# Fitting a minibinder to a DUF493 protein

A tyrosine sits on one strand of this binding site, with isoleucines nearby and a loop of serines and lysines beside it. The target is a DUF493 domain-containing protein from Cytophagales, and its partner is a helical minibinder of 90 residues.

Target sequence: MQKFTSENFKEKLENTLNFPALYMFKFIVEDEKQDEVKKLFPGHDVKTKASSKGKYVSITAQVMMPSSDAIINTYLEAAKIEGIIAL

Starting binder: GEEEEAIEDAKDLMEAIIEDSKDQLRESTDKEDLLNKFQSFMESLQQAFEYLAEKFQKEISPPKIKKFKNFKLPELYALLIQLLIERRKQ

Computed backbone of the complex, before any changes:
């Protein structure tokens, strides 16, 4: 997760996106943690896909983000969820 | 037993990461975007290994962890090279 908070990552976001920009977040969490991830995106429909044995869920959210700082803050909040993996 | 369940759990997680990463790599728009997504995939694998090591601490022996490390990564690397070649021709 800290890889998404580096100055290098922020610079890449600003060089590749014109804000406001549609940004795709993808996370994988244990199945019982999916509601915690969904709370990061209130009012948005997220796409979910269960793993083959159902122990994990992939969550995809496409969200109009106003700035690179907003994207980074979303990753910082997501990092508080135990076992979350950002794609 | 519990050790076998932990290995199956780990495979389930790694398969989910690989499947989603393949979809993201195929959705790339140019060479720079593809390379960024591939780097993000590699970092996600590192996160997964760290999470699994913590979750299953002493339950997964080192030899079985080696089997775990060989899971499908070469296939994703080959896909990346193929996509970069295709982008170069455009």
């Amino acid at each position: 997760m800290q890889k998404f908070t580096s100055e290098n990552f922020k610079e890449k976001l600003e060089n590749t996106l014109n804000f406001p920009a549609l940004y795709m977040f993808k996370f994988i969490v244990e199945d019982e943690k999916q509601d915690e991830v969904k709370k990061l995106f209130p009012g948005h429909d997220v796409k979910t896909k269960a793993s083959s044995k159902g122990k994990y869920v992939s969550i995809t959210a496409q969200v109009m983000m106003p700035s690179s700082d907003a994207i980074i803050n979303t990753y910082l909040e997501a990092a508080k969820i135990e076992g979350i993996i950002a794609l | 037993g519990e050790e076998e369940e932990a290995i199956e759990d780990a495979k389930d997680l790694m398969e989910a990461i690989i499947e989603d990463s393949k979809d993201q790599l195929r959705e790339s728009t140019d060479k720079e975007d593809l390379l960024n997504k591939f780097q993000s995939f590699m970092e996600s694998l590192q996160q997964a290994f760290e999470y699994l090591a913590e979750k299953f601490q002493k339950e997964i022996s080192p030899p079985k962890i080696k089997k775990f490390k060989n899971f499908k990564l070469p296939e994703l690397y080959a896909l990346l090279i193929q996509l970069l070649i295709e982008r170069r021709k455009q």

On binder helix 1, Asp9, Asp12 and Leu13 surround that tyrosine, the target's Tyr56. Helix 2 runs past the target's tail, Ile85 to Leu87.

All structures and binding changes here are computed by a predictive model, not measured. Each variant is made from and compared with the best design so far, called the template, and substitutions always refer to the binder.

## 1. p.Ser44Gln

Q: Should I expect p.Ser44Gln to boost binding?

A: No, expect a decline. Ser44, on helix 2, hydrogen-bonds to the backbone of target Ala86. Glutamine rests against target Leu87 instead, and the binder loses packing against target Lys3 and Lys26. The longer side chain may crowd this spot.

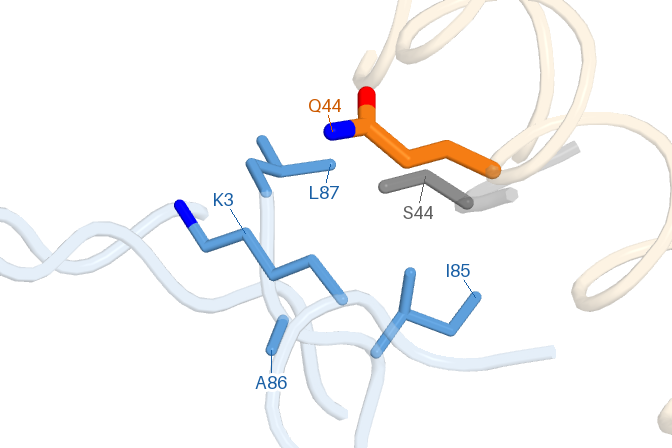
p.Ser44Gln, with the old side chain gray, the new one orange, and target Lys3, Ile85, Ala86 and Leu87 blue. Dashes in these pictures mark polar contacts in a single prediction; only those that persist from model to model count as bonds in the text.

## 2. p.Gln24Asp

Q: Could p.Gln24Asp weaken the interaction with the target?

A: Unlikely; predicted binding stays similar, and the template is kept. Gln24, on helix 1, lies against target Lys26, which the shorter aspartate only grazes. A new hydrogen bond from binder Ser40 to target Lys3 may compensate.

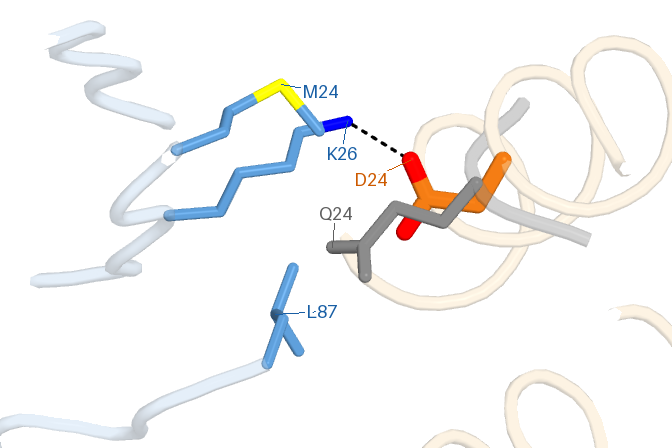
p.Gln24Asp beside target Met24, Lys26 and Leu87.

## 3. p.Leu13Trp, p.Glu32Lys, p.Ser40Leu

Q: Would p.Leu13Trp, p.Glu32Lys and p.Ser40Leu strengthen the binder's grip?

A: No, the predicted grip is far weaker, and the binder cannot be placed reliably. Leu13 nestles against target Tyr56 and Ile85, where tryptophan may be too bulky. Glu32 and Ser40, on helix 2, make little or no target contact, though their substitutions could also contribute.

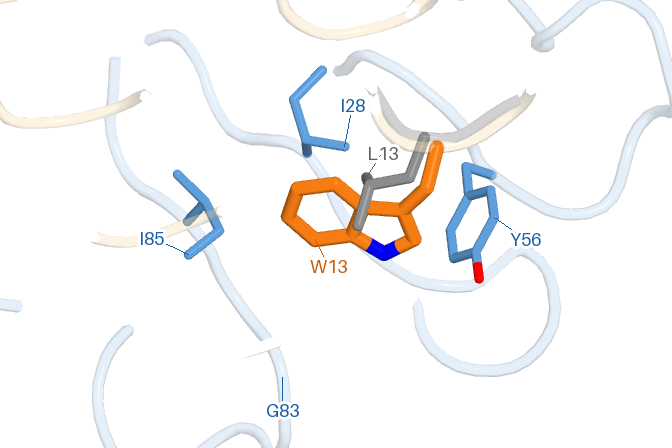
p.Leu13Trp with target Ile28, Tyr56, Gly83 and Ile85.

## 4. p.Leu13Glu, p.Glu15Lys

Q: Does the binder bind better with p.Leu13Glu and p.Glu15Lys?

A: No, it is predicted to bind far worse, with no dependable bound structure. Binder Glu15 only brushes target Ser52, so suspicion falls on position 13, where a charge replaces a hydrophobic contact.

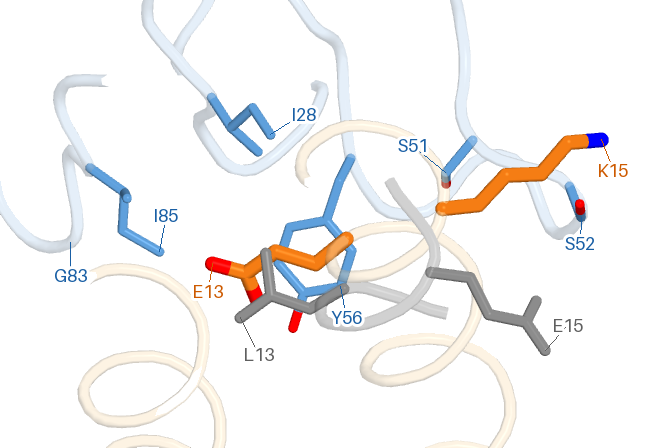
p.Leu13Glu and p.Glu15Lys laid onto the template's pose, near target Ser52, Tyr56 and Ile85.

## 5. p.Leu13Lys

Q: What would you expect from p.Leu13Lys alone?

A: Expect much weaker binding. This single substitution is enough to leave the binder's placement uncertain. Burying a charge is costly, and the patch formed by target Tyr56 and Ile85 appears to need a moderately sized nonpolar partner.

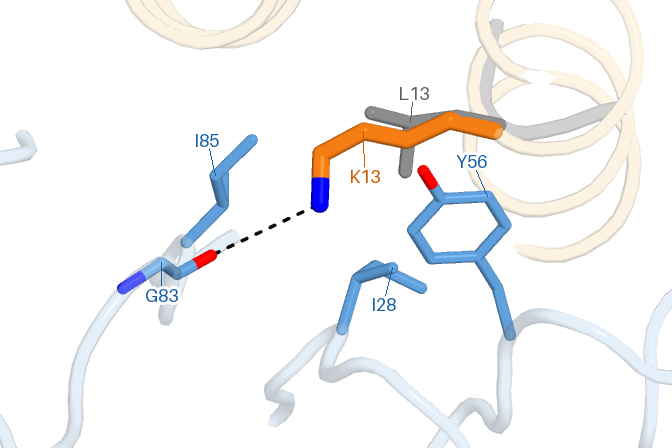
p.Leu13Lys with target Ile28, Tyr56, Gly83 and Ile85.

## 6. p.Gln82Asp

Q: Is p.Gln82Asp something I'd regret ordering?

A: No, predicted binding improves, and this variant becomes the template. Neither side chain at this helix 4 position makes lasting contact with the target. Binder Asp20 gains packing against target Lys26, but the contacts do not explain how so remote a change helps.

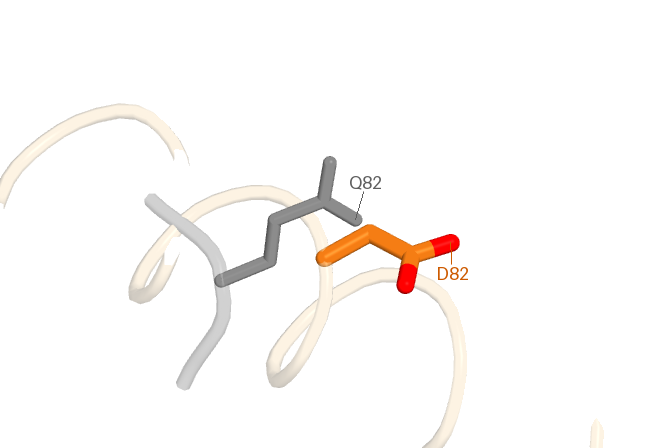
p.Gln82Asp, with no target residue close enough to draw.

## 7. p.Ala48Tyr

Q: Should I expect p.Ala48Tyr to boost binding?

A: No, expect a steep decline. Ala48, on helix 2, just reaches target Ile85. Tyrosine presses against target Gly83 and Ile85, while binder Glu15 gains a hydrogen bond to target Ser52. Added contacts do not explain a loss; perhaps the ring is too large for the gap.

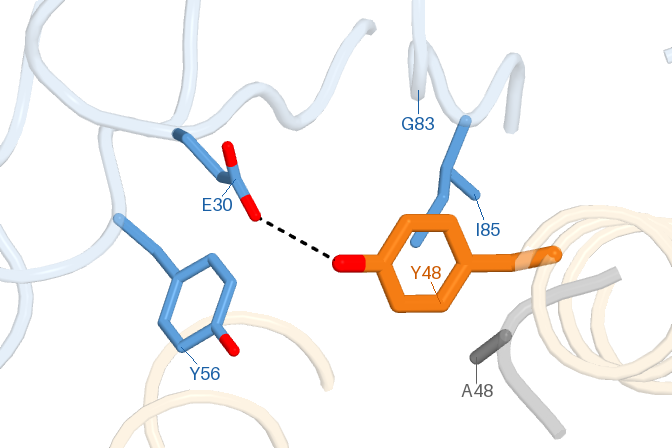
p.Ala48Tyr with target Glu30, Tyr56, Gly83 and Ile85.

## 8. p.Glu8Asp, p.Asp12Thr, p.Leu13His

Q: Could p.Glu8Asp, p.Asp12Thr and p.Leu13His weaken the interaction?

A: Yes, a severe weakening is predicted, and no reliable complex emerges. In the template, Glu8 hardly meets target Lys53, but Asp12 hydrogen-bonds to target Ser51 and the backbone of Ser52, Lys53 and Lys55. Threonine probably cannot hold that loop as a carboxylate does, and histidine makes position 13 more polar. Their effects cannot be separated here.

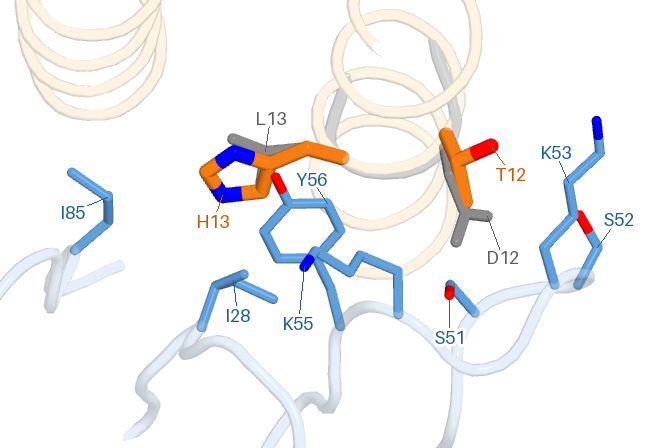
p.Asp12Thr and p.Leu13His with target Ser51, Ser52, Lys53, Lys55, Tyr56 and Ile85.

## 9. p.Asp9Ile, p.Asp20His, p.Gln47Ile

Q: Would p.Asp9Ile, p.Asp20His and p.Gln47Ile tighten the grip?

A: No, the modelled grip is much weaker, and the binder's position becomes uncertain. Each original residue makes a hydrogen bond: Asp9 to target Tyr56, Asp20 to target Ser58, and Gln47 to the backbone of target Met1. Isoleucine side chains cannot replace such bonds, and histidine removes an acid near target Lys26. Any of these losses could matter.

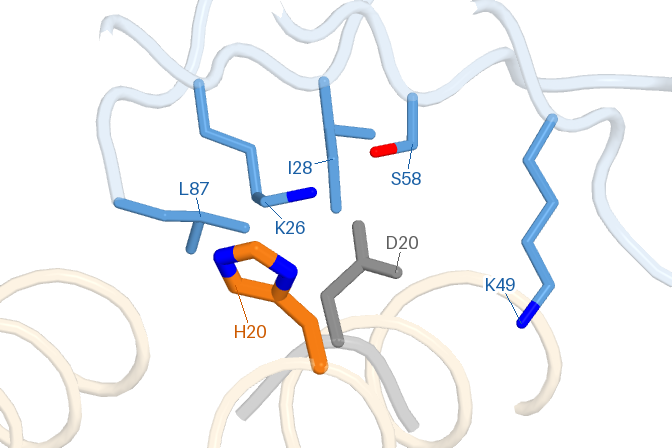
p.Asp20His laid onto the template's pose, near target Lys26, Lys49, Ser58 and Leu87.

## 10. p.Ser44Ala

Q: Does the binder bind better with p.Ser44Ala?

A: Yes, predicted binding is better, and Ala44 joins the template. It trades serine's hydrogen bond to target Ala86 for nonpolar contact with target Leu87, while binder Glu5 gains a salt bridge to target Lys55. Glutamine also reaches that leucine yet fares worse, so small size seems important.

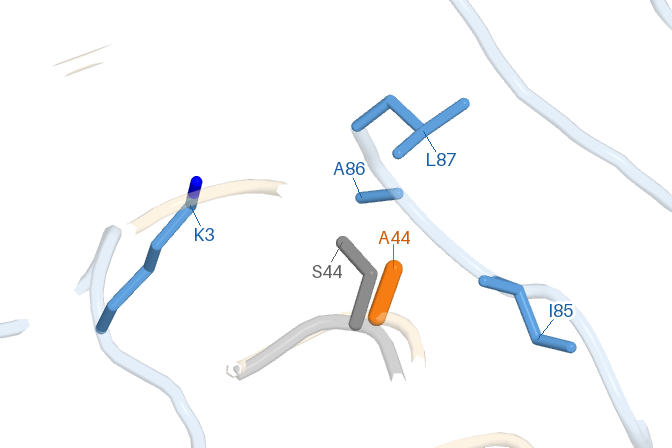
p.Ser44Ala with target Lys3, Ile85, Ala86 and Leu87.

## 11. p.Glu27Lys, p.Glu43Leu, p.Ala44Gln

Q: What would you expect from p.Glu27Lys, p.Glu43Leu and p.Ala44Gln?

A: Expect weaker binding. Position 27 stays off the interface, Leu43 gives up glutamate's contact with target Lys3, and Gln44 still meets target Leu87. Binder Asp20 gains a salt bridge to target Lys26, but polar links to target Lys55, Ser58 and Ala86 disappear. This fits crowding at position 44 without isolating it.

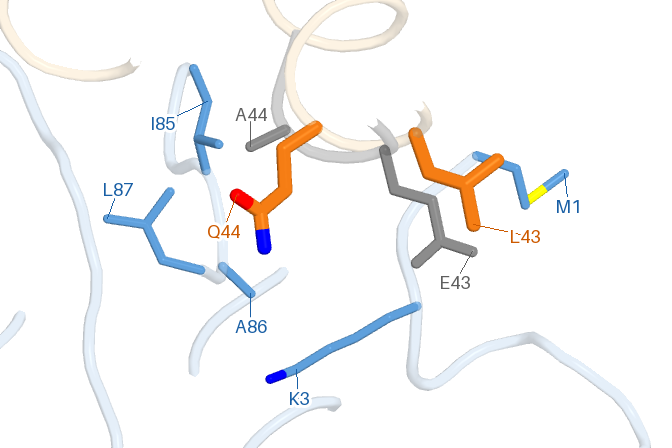
p.Ala44Gln and p.Glu43Leu with target Met1, Lys3, Ala86 and Leu87.

## 12. p.Ala16Leu, p.Asp20Glu, p.Asp23Glu

Q: Would I regret ordering p.Ala16Leu, p.Asp20Glu and p.Asp23Glu?

A: No, computed binding improves, and all three enter the template. Where alanine scarcely reaches the target, Leu16 settles against its Ile28, Ser51, Tyr56, Val57 and Ser58. Glu20 keeps the hydrogen bond to target Ser58 and adds salt bridges to target Lys26 and Lys49, while Glu23 stays peripheral.

Binder Glu19 also pairs with target Lys49, though binder Glu5 loses its salt bridge. Longer side chains seem to close the space between helix 1 and the target's strands, but the credit belongs to the group.

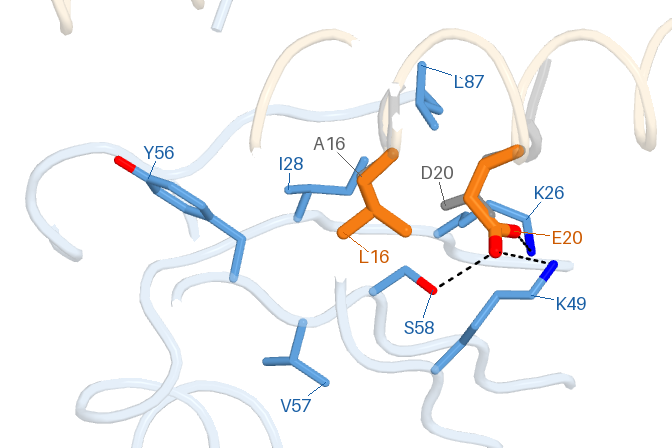
p.Asp20Glu and p.Ala16Leu with target Lys26, Ile28, Lys49, Tyr56 and Ser58.

## 13. p.Ser40Asn, p.Phe41Tyr

Q: Should I expect p.Ser40Asn and p.Phe41Tyr to boost binding?

A: Yes, a boost is predicted, and both are carried forward. Ser40 only skims target Lys3 and Leu87, whereas Asn40 hydrogen-bonds to the lysine and leans on the leucine. Binder Glu43 also gains packing against that lysine. Position 41 makes no consistent target contact either way, though a contribution from tyrosine cannot be excluded.

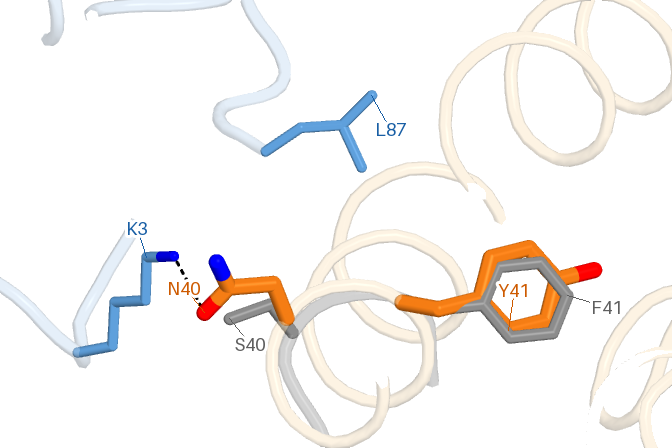
p.Ser40Asn and p.Phe41Tyr with target Lys3 and Leu87.

## 14. p.Leu16Ile

Q: Could p.Leu16Ile weaken the interaction?

A: Yes, a weaker interaction is predicted. Isoleucine touches the same target residues as leucine, but binder Glu19 loses its salt bridge to target Lys49. Branching nearer the backbone may suit the helix or the local fit less well.

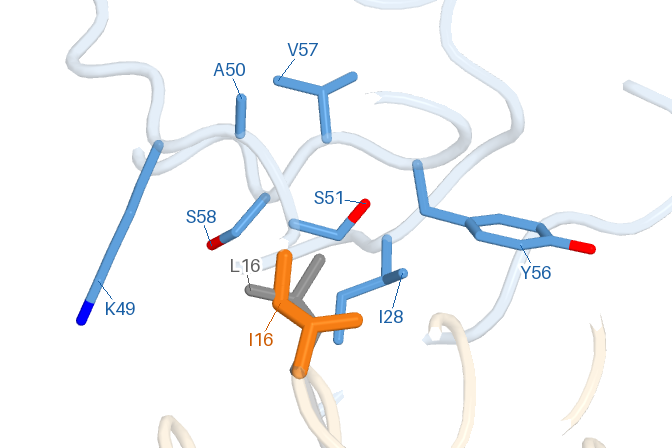
p.Leu16Ile with target Ile28, Lys49, Ser51, Tyr56, Val57 and Ser58.

## 15. p.Asp12Glu, p.Gln47Asp, p.Pro74Lys

Q: Would p.Asp12Glu, p.Gln47Asp and p.Pro74Lys strengthen the grip?

A: No, they weaken the predicted grip. Glu12 still holds the target loop, but exchanges a backbone bond at Ser52 for one at Gly54. Asp47 leaves target Ile85 and Ala86 for the backbone of target Met1, and position 74, on helix 4, remains off the interface. Packing elsewhere shifts too. Side-chain length at 12, 47 or both may be responsible.

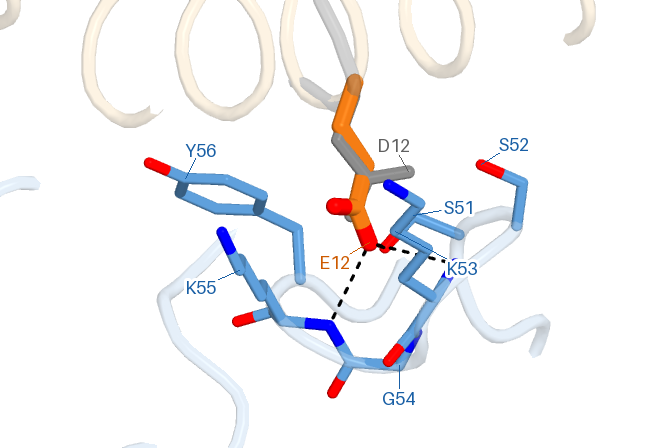
p.Asp12Glu with target residues Ser51 through Tyr56.

## 16. p.Glu8Asp, p.Glu19Met, p.Ala48Glu

Q: Does the binder bind better with p.Glu8Asp, p.Glu19Met and p.Ala48Glu?

A: No, predicted binding is far worse. Asp8 retains the salt bridge to target Lys53, but Met19 lies against target Lys49 with no charge to pair, and Glu48 loses alanine's light contact with target Ile85. Binder Asp9 also lets go of target Tyr56, and binder Asp12 loses its bond to the backbone of target Lys55. A charge beside the hydrophobic patch and a lost salt bridge are both plausible causes.

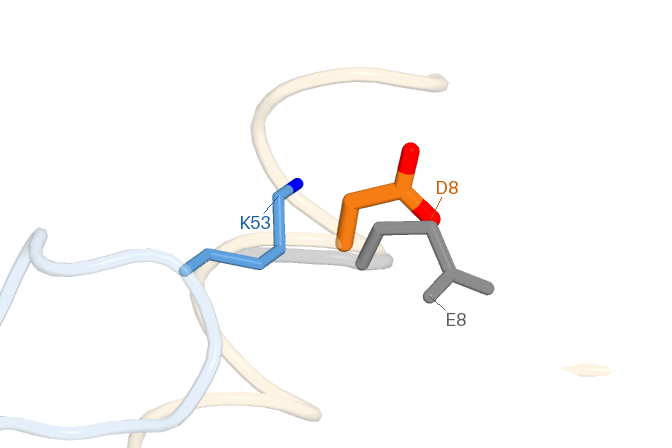
p.Glu8Asp beside target Lys53.

## 17. p.Gln24Asp

Q: What would you expect from p.Gln24Asp on the current template?

A: Expect roughly unchanged binding, so Gln24 stays. This time aspartate forms a salt bridge with target Lys26 in place of glutamine's packing, apparently an even trade.

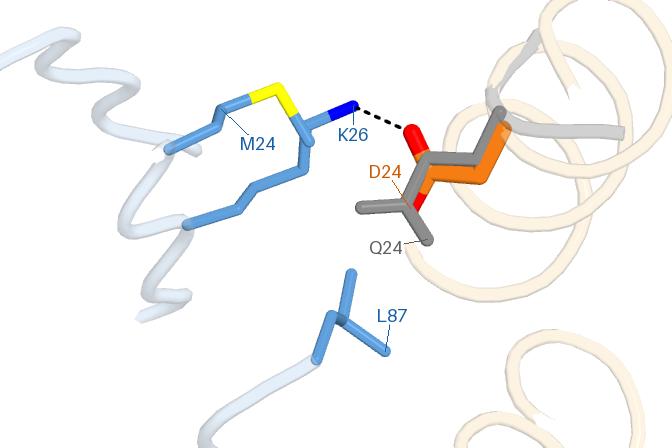
p.Gln24Asp with target Met24, Lys26 and Leu87.

## 18. p.Asp9Glu

Q: Is p.Asp9Glu something I'd regret ordering?

A: Probably; predicted binding gets worse. Glutamate keeps the salt bridge to target Lys55 and the hydrogen bond to target Tyr56, but comes close to target Glu30, which likely repels it. Binder Asp12 and the binder's own Lys55 lose contacts with target Tyr56, and gains at target Phe4 and Leu87 do not appear to compensate.

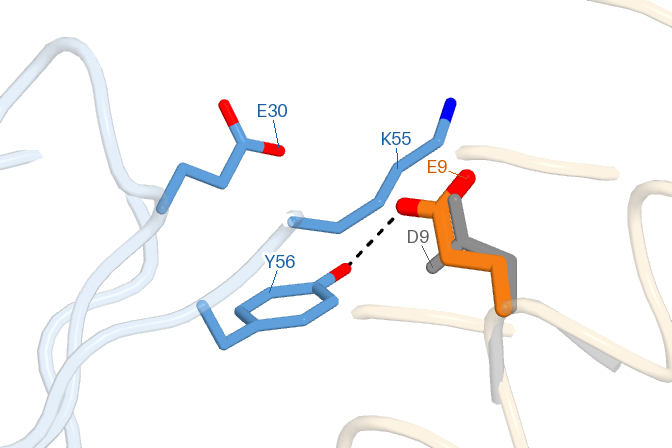
p.Asp9Glu with target Glu30, Lys55 and Tyr56.

## What this target wants

The best design is variant 13, with a confidently modelled interface and far better predicted binding than the start. It carries p.Ala16Leu, p.Asp20Glu, p.Asp23Glu, p.Ser40Asn, p.Phe41Tyr, p.Ser44Ala and p.Gln82Asp.

Final binder: GEEEEAIEDAKDLMELIIEESKEQLRESTDKEDLLNKFQNYMEALQQAFEYLAEKFQKEISPPKIKKFKNFKLPELYALLIDLLIERRKQ

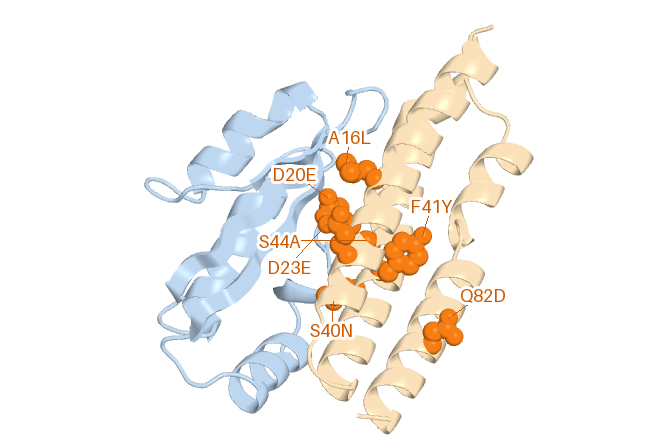
The whole final complex, with the target pale blue, the binder pale orange and side chains that differ from the start as orange spheres.

The predictions favor a hydrophobic center on binder helix 1, where Leu13, Leu16 and the unvaried Ile17 cover target Ile28, Tyr56 and Ile85. Around it they favor acids of suitable length: aspartate at 9 and 12 for target Tyr56 and the preceding loop, and glutamate at 19, 20 and 23 for target Lys49 and Lys26. Apart from position 9, these acid preferences rest on combined substitutions. Position 24 accepts glutamine or aspartate.

On helix 2, the predictions favor small alanines at 44 and 48, facing the target's tail. Nearby, binder Asn40 and Glu43 engage target Lys3, and binder Gln47 bonds to the backbone of target Ala86. The binder's Tyr51 and Lys55, never varied, hold target Glu30 and Tyr56.

The predictions argue against charge, and probably rings, at binder position 13, along with isoleucine at 16, larger side chains at 44 and 48, and a longer acid at 9.